# Reshaping a minibinder for an iron-sulfur protein from Thermoprotei

An arginine extends from a loop of our target, offering a positively charged tip and a long stem that nonpolar side chains can lean against. The target is a Thermoprotei protein called Fe-S-cluster-containing hydrogenase components 1, and the sequence here may be just one domain of it.

Target sequence: MRPVFVIDVNKCVGCRACVAACIIEHGQVFTAARPSNRGKPQTVKLRTWVEWREENNGKPSRKFVSSLCYHCEDTPCQRVCPTGATYKTPEGVVLVDKDLCIGCGYCIIACPYGSRYRPEPHEWHEAENKPLVKEVEPTTQYGGVLFKPPVPNKWAFRTDAVDKCTFCYHRYKGDGKLWTPACVEVCPTGSRTFGDLDNPNDPVADLVRRGVAKLARPDLKTGGRVYYVGL

Starting minibinder, 86 residues: NKELLRRLDLVKKYEEEIFSKYSDFDEEELDLMEKKLNEYIEKSPLSEKEKKEFKKELKEAMKIEPKLKKQVALNKVLRKVIRKLN

Predicted complex (target, then binder):
Amino acid sequence: MRPVFVIDVNKCVGCRACVAACIIEHGQVFTAARPSNRGKPQTVKLRTWVEWREENNGKPSRKFVSSLCYHCEDTPCQRVCPTGATYKTPEGVVLVDKDLCIGCGYCIIACPYGSRYRPEPHEWHEAENKPLVKEVEPTTQYGGVLFKPPVPNKWAFRTDAVDKCTFCYHRYKGDGKLWTPACVEVCPTGSRTFGDLDNPNDPVADLVRRGVAKLARPDLKTGGRVYYVGL
Amino acid sequence: NKELLRRLDLVKKYEEEIFSKYSDFDEEELDLMEKKLNEYIEKSPLSEKEKKEFKKELKEAMKIEPKLKKQVALNKVLRKVIRKLN
């Protein structure tokens, strides 16, 4: 199974439900992110974010462009990791084993997309160690699920390690069946979709095979599992 | 879809607190969101009466201040549209 993420920028309305769902799913205490920098890359202290751009390929275009780690096939962050904490699953998902991560930040420098960040430890501790989403009881379902039941500690949000999107790999049951990331599940307009490149009947994967969905930066030669329609 | 609606209800519960830490929304970004929401409503399978009513709600949401509250109000309109479609 080869998961692929497709973002249709024409369907995104900028609601940021995807950002909120990601924070809730992973129990993230977030630090100040760079807010609206129009169309410019920025260092982001989130696993997923939404930007907006005034231009596309030198032409006027005002669109919301949501983003997350591209889960590269040629993986710069893995190559610079001194402990092997950055690794790739059999499905091609790029993960950080936070039990091995020493927090050196080399992968932050190496990532050409700014998709990795180091949480601010002082904000976690000095904010009296309060999660942003407090008083929500852990459940195995719907509401209130924080970092405890669905996410193994090694992939969870932690302030002692580098953090990034995991494609919600903790939702994969190891049974060869495609799962749904929290940000896809919540997307009200269908801008975010998730598919399996090994399934010939998957309509999301078909957008990639037909070249309708394209990598954002093919010039950087990293490959990846995140593709865009209408970028 | 019941799962989409359940997840949107969870987001509704926490979104204002999350966004207060996330973003300093600007007016141009919120104007773009209004434009995109109008386009979404117009292309939807809603009746013409429903489209007119939601576009009116959207216009009222754009009057709300400050910008954080405006974003939350726009999301409220979006969630109502999604509930009507499901």

That arginine is R16, and it meets the binder's F19, F25 and E29. Around it, the binder's helix 1 covers target residues including A20, I24 and V186, helix 2 lies across V13, W52 and F64, and helix 4 reaches C15 and P188.

Each variant makes one replacement in the best design so far. All structures and binding effects here are computed, and none has been tested in an experiment.

## N75I

Relative to the starting design, N75I is predicted to make a far poorer binder. N75, on binder helix 4, rests against the target's C15 and hydrogen-bonds to its backbone. An isoleucine side chain cannot form that bond, which may explain the loss, although the variant's placement is too uncertain to describe its contacts. N75 stays.

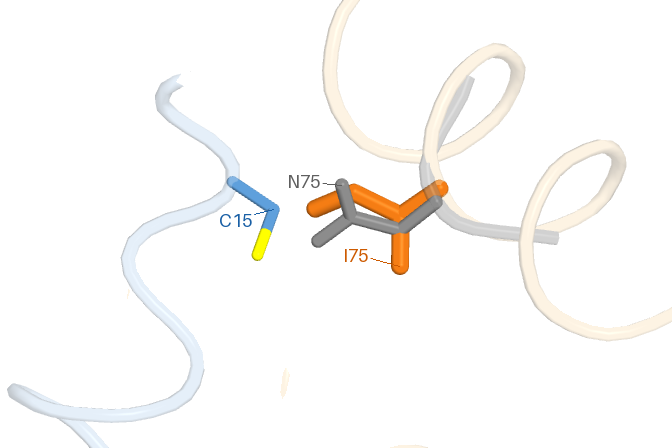
N75I beside target C15, with the old side chain in gray, the new one in orange and the target's residues in blue. Here and below, any dashes link polar atoms that lie close in one sampled model; the text follows the consensus of the predictions, so the two can differ.

## L32V

Against the starting design, L32V loses on predicted affinity. L32, on binder helix 2, nestles among the target's W52, R62, K63 and F64. Valine, a carbon shorter, keeps only W52, suggesting that it lacks the reach to fill this patch. A new salt bridge between binder E28 and target R62 apparently cannot compensate, and leucine remains.

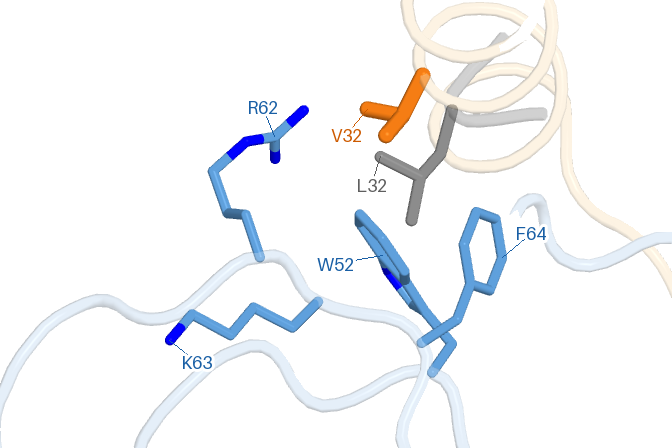
L32V with target residues W52, R62, K63 and F64.

## S23M

S23M appears to improve binding in the model. S23 sits in the binder loop after helix 1 and has no lasting contact with the target, whereas methionine reaches target R16. Its flexible, nonpolar side chain plausibly suits the arginine's stem. Other shifts may contribute, including a new hydrogen bond from binder Q71 to the backbone of target G14. S23M is carried forward.

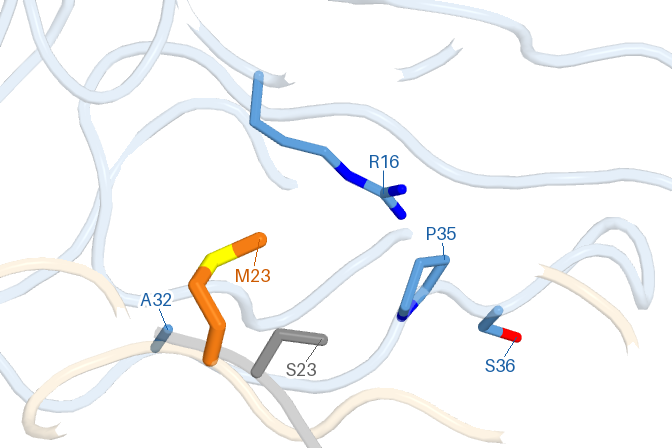
S23M with target residues R16, A32, P35 and S36.

## E29T

Once E29T is made, the binder is expected to grip much more loosely than the best design so far. E29, on binder helix 2, forms a salt bridge with the target's R16 and touches its W52. Threonine hydrogen-bonds to W52 and meets target F64, but it is short and uncharged. Losing the charge pair probably outweighs those gains, and E29 stays.

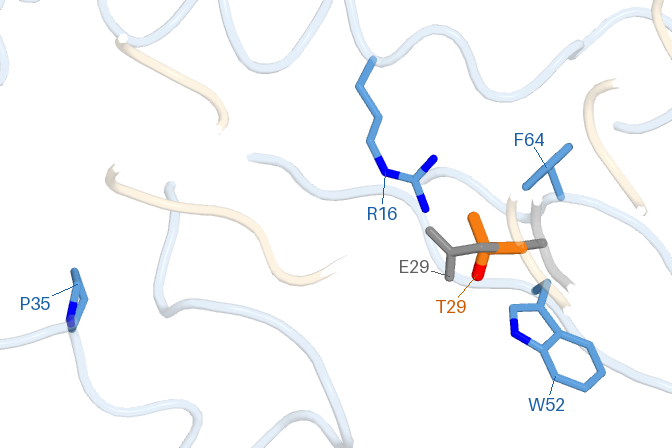
E29T with target residues R16, P35, W52 and F64.

## Y14R

In the Y14R variant, the modeled interaction is greatly weakened. Y14, on binder helix 1, lies against the target's I24 and V133 and hydrogen-bonds to its E135. Arginine retains only I24, and despite its charge it forms no salt bridge with E135. A flat ring with a polar tip seems the better match, so tyrosine is kept.

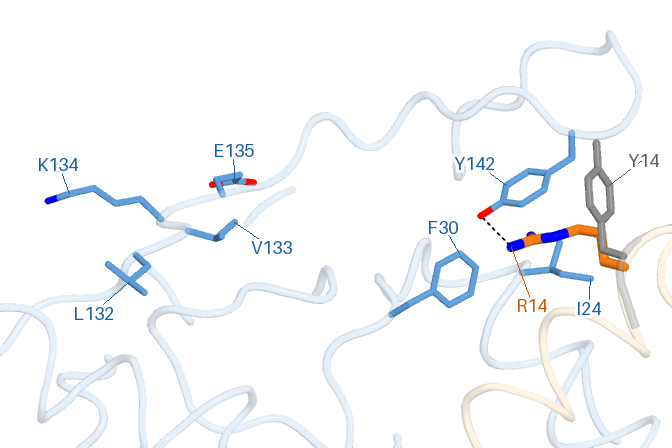
Y14R with target residues including I24, V133 and E135.

## Y22K

The Y22K variant is predicted to perform far worse than the best design so far. Y22, at the end of binder helix 1, contacts target I23 and the stretch from V29 to A32, hydrogen-bonding to the backbones of V29 and F30. Lysine keeps the V29 bond and finds target Q28 and L46, but loses the F30 bond. A slender, charged chain may be a poor substitute for a broad ring on this largely nonpolar surface. Y22 remains.

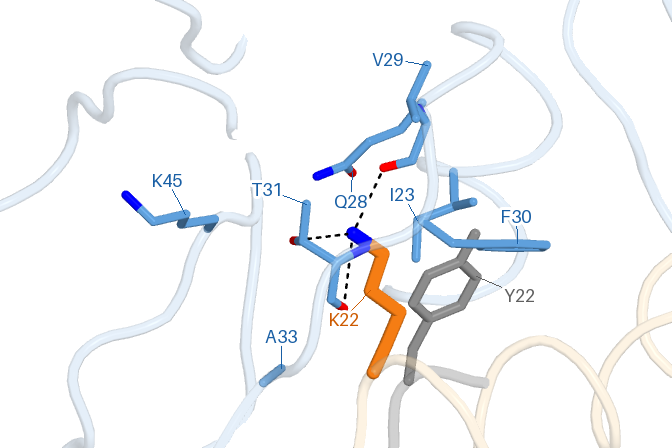
Y22K with target residues including I23, Q28, V29, F30 and T31.

## L32S

Relative to the best design so far, L32S makes a much poorer predicted binder. Serine on binder helix 2 still touches the target's W52 and F64, but, like valine, it lets go of R62 and K63. Binder E28 also loses contact with W52. Being both small and polar, serine probably buries little of the surface that leucine covers. The replacement is dropped.

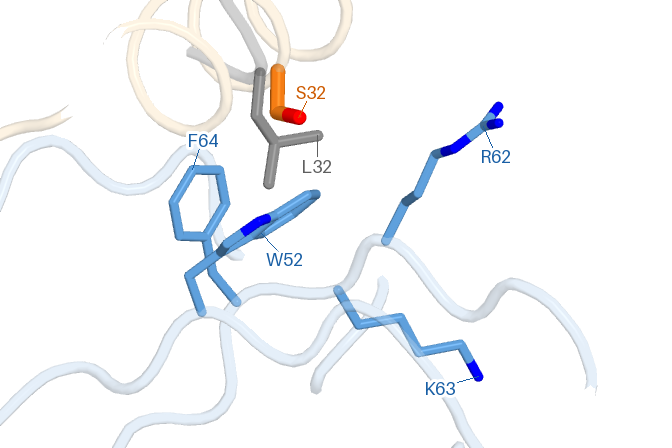
L32S with target residues W52, R62, K63 and F64.

## L37I

Against the best design so far, L37I wins on computed affinity. Both side chains touch target V13 from binder helix 2, so that contact alone does not explain the gain. Moving the branch closer to the backbone may adjust the fit: binder Q71 switches its hydrogen bond from the backbone of target G14 to that of C15, while binder M33 leaves C15. L37I joins S23M.

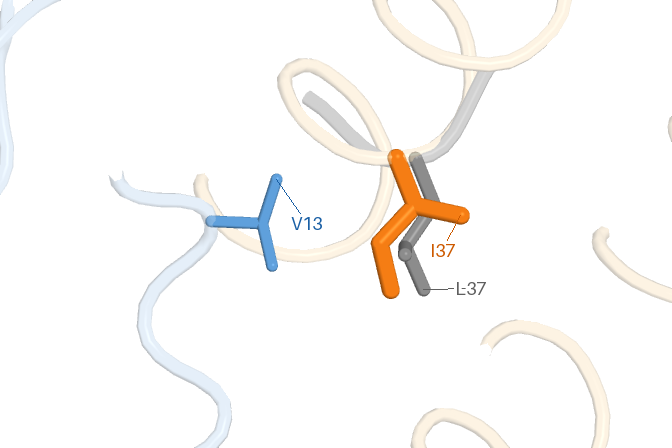
L37I with target residue V13.

## R7F

R7F appears to impair modeled binding severely. R7, on binder helix 1, lies along the target's E185 and V186 and forms a salt bridge with E185, though it is also near the positive target residue R171. Phenylalanine removes that like-charge pairing and adds contact with target A21 and A182, but sacrifices the salt bridge. Charge seems worth more here than extra nonpolar contact, and R7 stays.

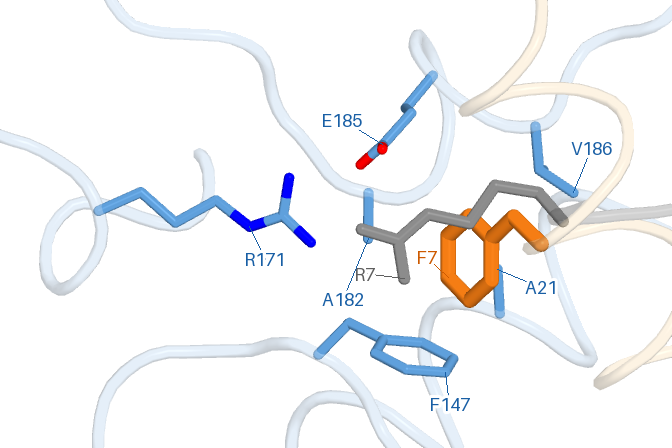
R7F with target residues including A21, R171, A182, E185 and V186.

## Y40W

With Y40W, the binder is expected to hold the target more loosely than the best design so far does. Tyrosine and tryptophan both rest on target T189 from binder helix 2. The larger ring finds no new partner and might be harder to accommodate, but the contacts reveal no clear cause. Y40 is retained.

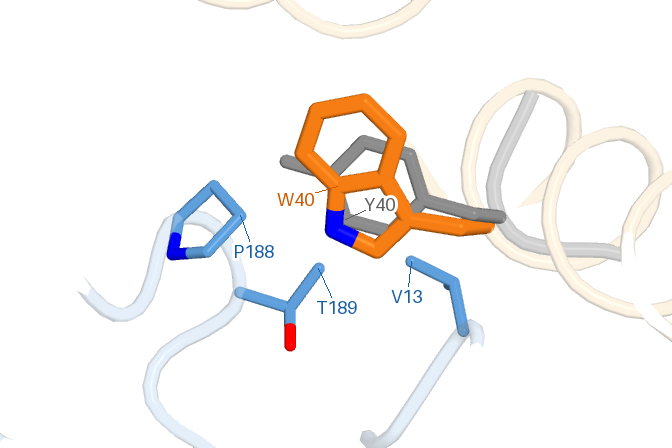
Y40W with target residues V13, P188 and T189.

## K21V

In the K21V variant, the predicted interaction is strengthened. K21, near the end of binder helix 1, leans on target F30, while valine only grazes target R34. Less direct contact does not account for better binding, though removing a flexible, charged side chain could help this region settle. K21V is carried forward with S23M and L37I.

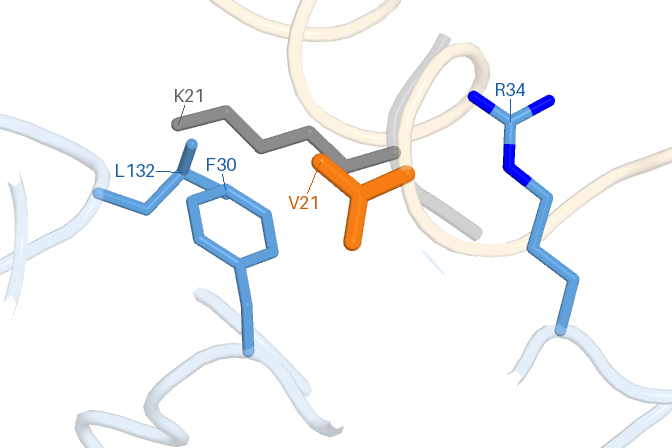
K21V with target residues F30, R34 and L132.

## R7K

The R7K variant is computed to perform on par with the best design so far. In that design, R7 on binder helix 1 forms salt bridges with the target's E25 and E185. Lysine gives up E25 but preserves the E185 bridge and the contact with target V186. Taken with R7F, this suggests that a positive charge near E185 is what matters. With no clear gain, arginine stays.

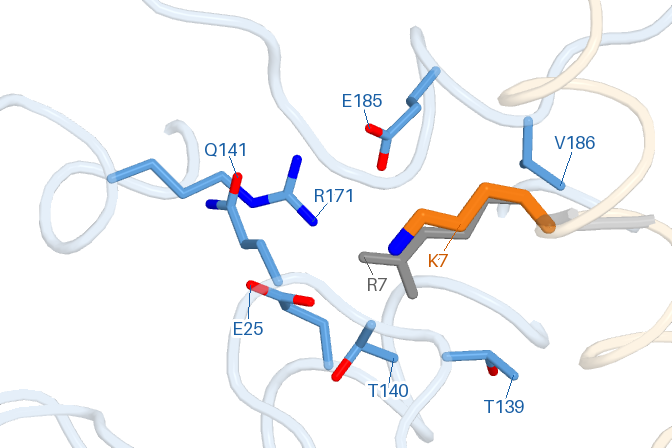
R7K with target residues including E25, R171, E185 and V186.

## R6A

Relative to the best design so far, R6A is predicted to make an equivalent binder. R6, on binder helix 1, has no consistent partner on the target. Alanine touches target Y142, and binder Y14 picks up a hydrogen bond to target E135, without evident benefit. The long arginine seems dispensable for binding, but the replacement is not adopted.

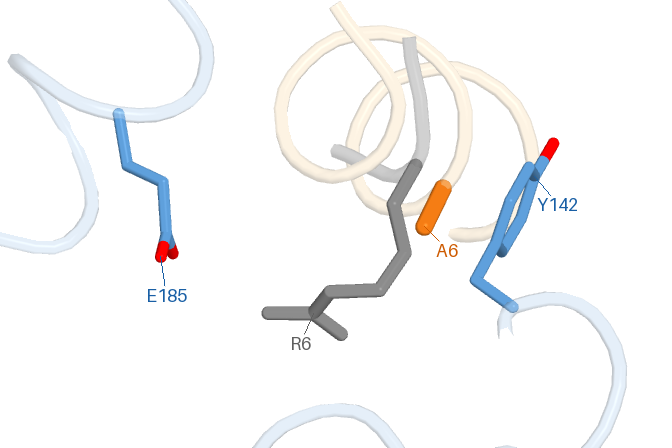
R6A with target residues Y142 and E185.

## L32M

Against the best design so far, L32M loses heavily on predicted affinity. Methionine on binder helix 2 keeps the target's W52 and F64 but misses R62 and K63, as valine and serine do. Since methionine is both long and nonpolar, those qualities alone appear insufficient. Leucine's forked tip probably spans this patch in a way the others cannot, and L32 remains.

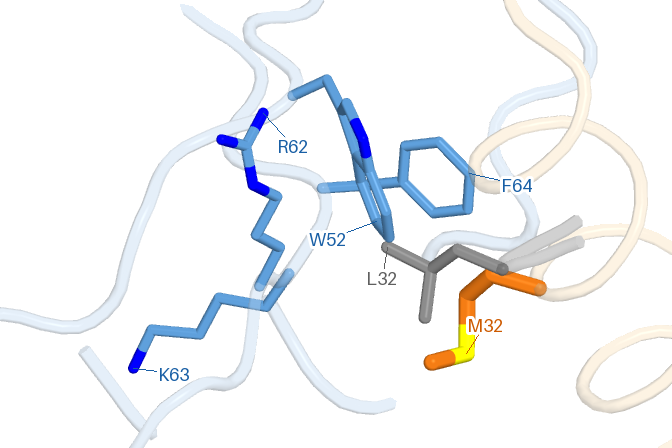
L32M with target residues W52, R62, K63 and F64.

## E29R

E29R appears to impair binding sharply in the model. The arginine on binder helix 2 still touches target W52, but it puts a positive charge beside target R16 where glutamate offers a salt bridge. Binder F25 also loses contact with R16. As with E29T, the broken charge pair is the likely cost, here with repulsion added. Glutamate is kept.

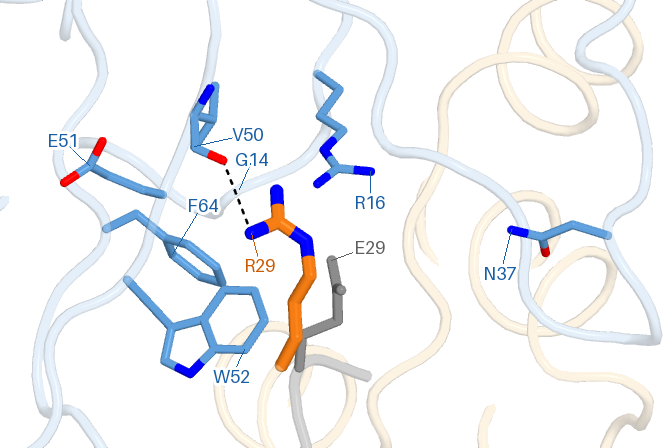
E29R with target residues including R16, W52 and F64.

## M23P

Once M23P is made, the expected grip is looser than that of the best design so far. Methionine in the binder loop lies against target R16, while proline, like the original serine, makes no sustained target contact. This supports the idea that reaching R16 helps, although proline's rigid backbone may also reshape the loop. M23 stays.

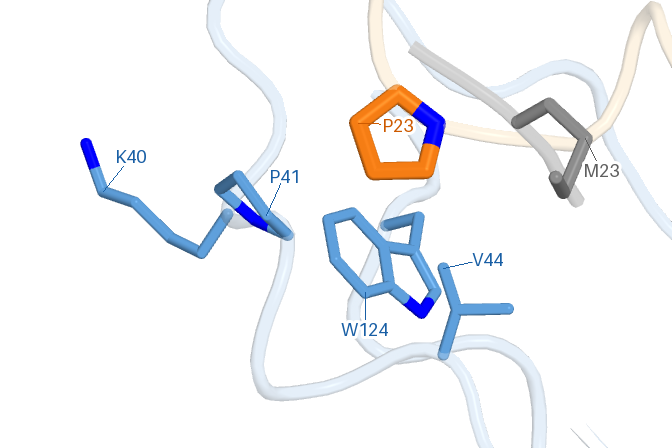
M23P, with the old binder overlaid on the new pose, and target residues K40, P41, V44 and W124.

## E17L

In the E17L variant, the modeled interaction is preserved at about the same strength. E17, on binder helix 1, merely brushes target L132. Leucine makes fuller contact with it, as suits two nonpolar side chains, but binder L8 slips away from target P188. These changes may cancel, or both may matter little. E17 remains.

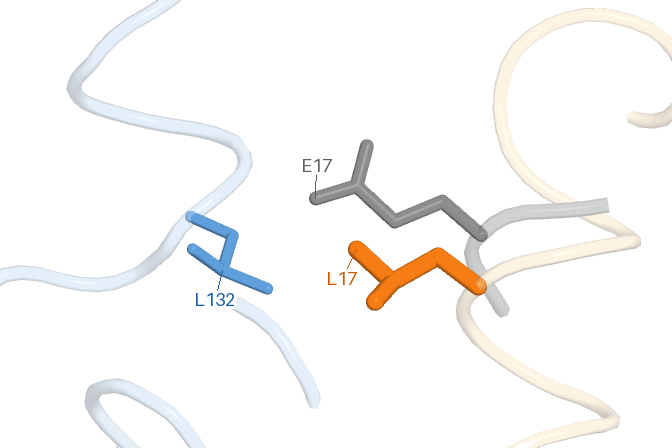
E17L with target residue L132.

## The design with S23M, L37I and K21V

The best design overall carries S23M, L37I and K21V, and it is predicted to bind far better than the starting design, with a confidently modeled interface.

Final sequence: NKELLRRLDLVKKYEEEIFSVYMDFDEEELDLMEKKINEYIEKSPLSEKEKKEFKKELKEAMKIEPKLKKQVALNKVLRKVIRKLN

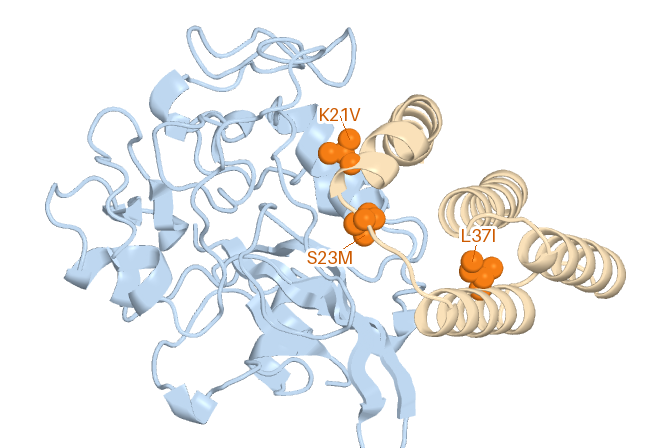
The final complex, with the target in pale blue, the binder in pale orange and the side chains that differ from the start as orange spheres.

## What this target wants from a binder

The predictions favor complementary charges at two places. Target R16 is best met by glutamate at binder position 29, with methionine at 23 joining the binder's F19 and F25 around it. Target E185 favors a positive side chain at binder position 7, where arginine and lysine do about equally well.

Shape appears to matter too. Of the side chains tried at binder position 32, only leucine spans the target's W52, R62, K63 and F64. The models also favor a binder with tyrosines at 14, 22 and 40, and an asparagine at 75 to hydrogen-bond to the backbone of target C15. Isoleucine at 37 and valine at 21 are preferred for less clear reasons, while positions 6 and 17 tolerate the replacements tried.

The predictions argue against removing the binder's charge at 7 or 29, trading the rings at 14 and 22 for positive chains, enlarging the ring at 40, or putting proline at 23. Above all, they caution against making the interface more hydrophobic at the expense of a well-placed salt bridge or hydrogen bond.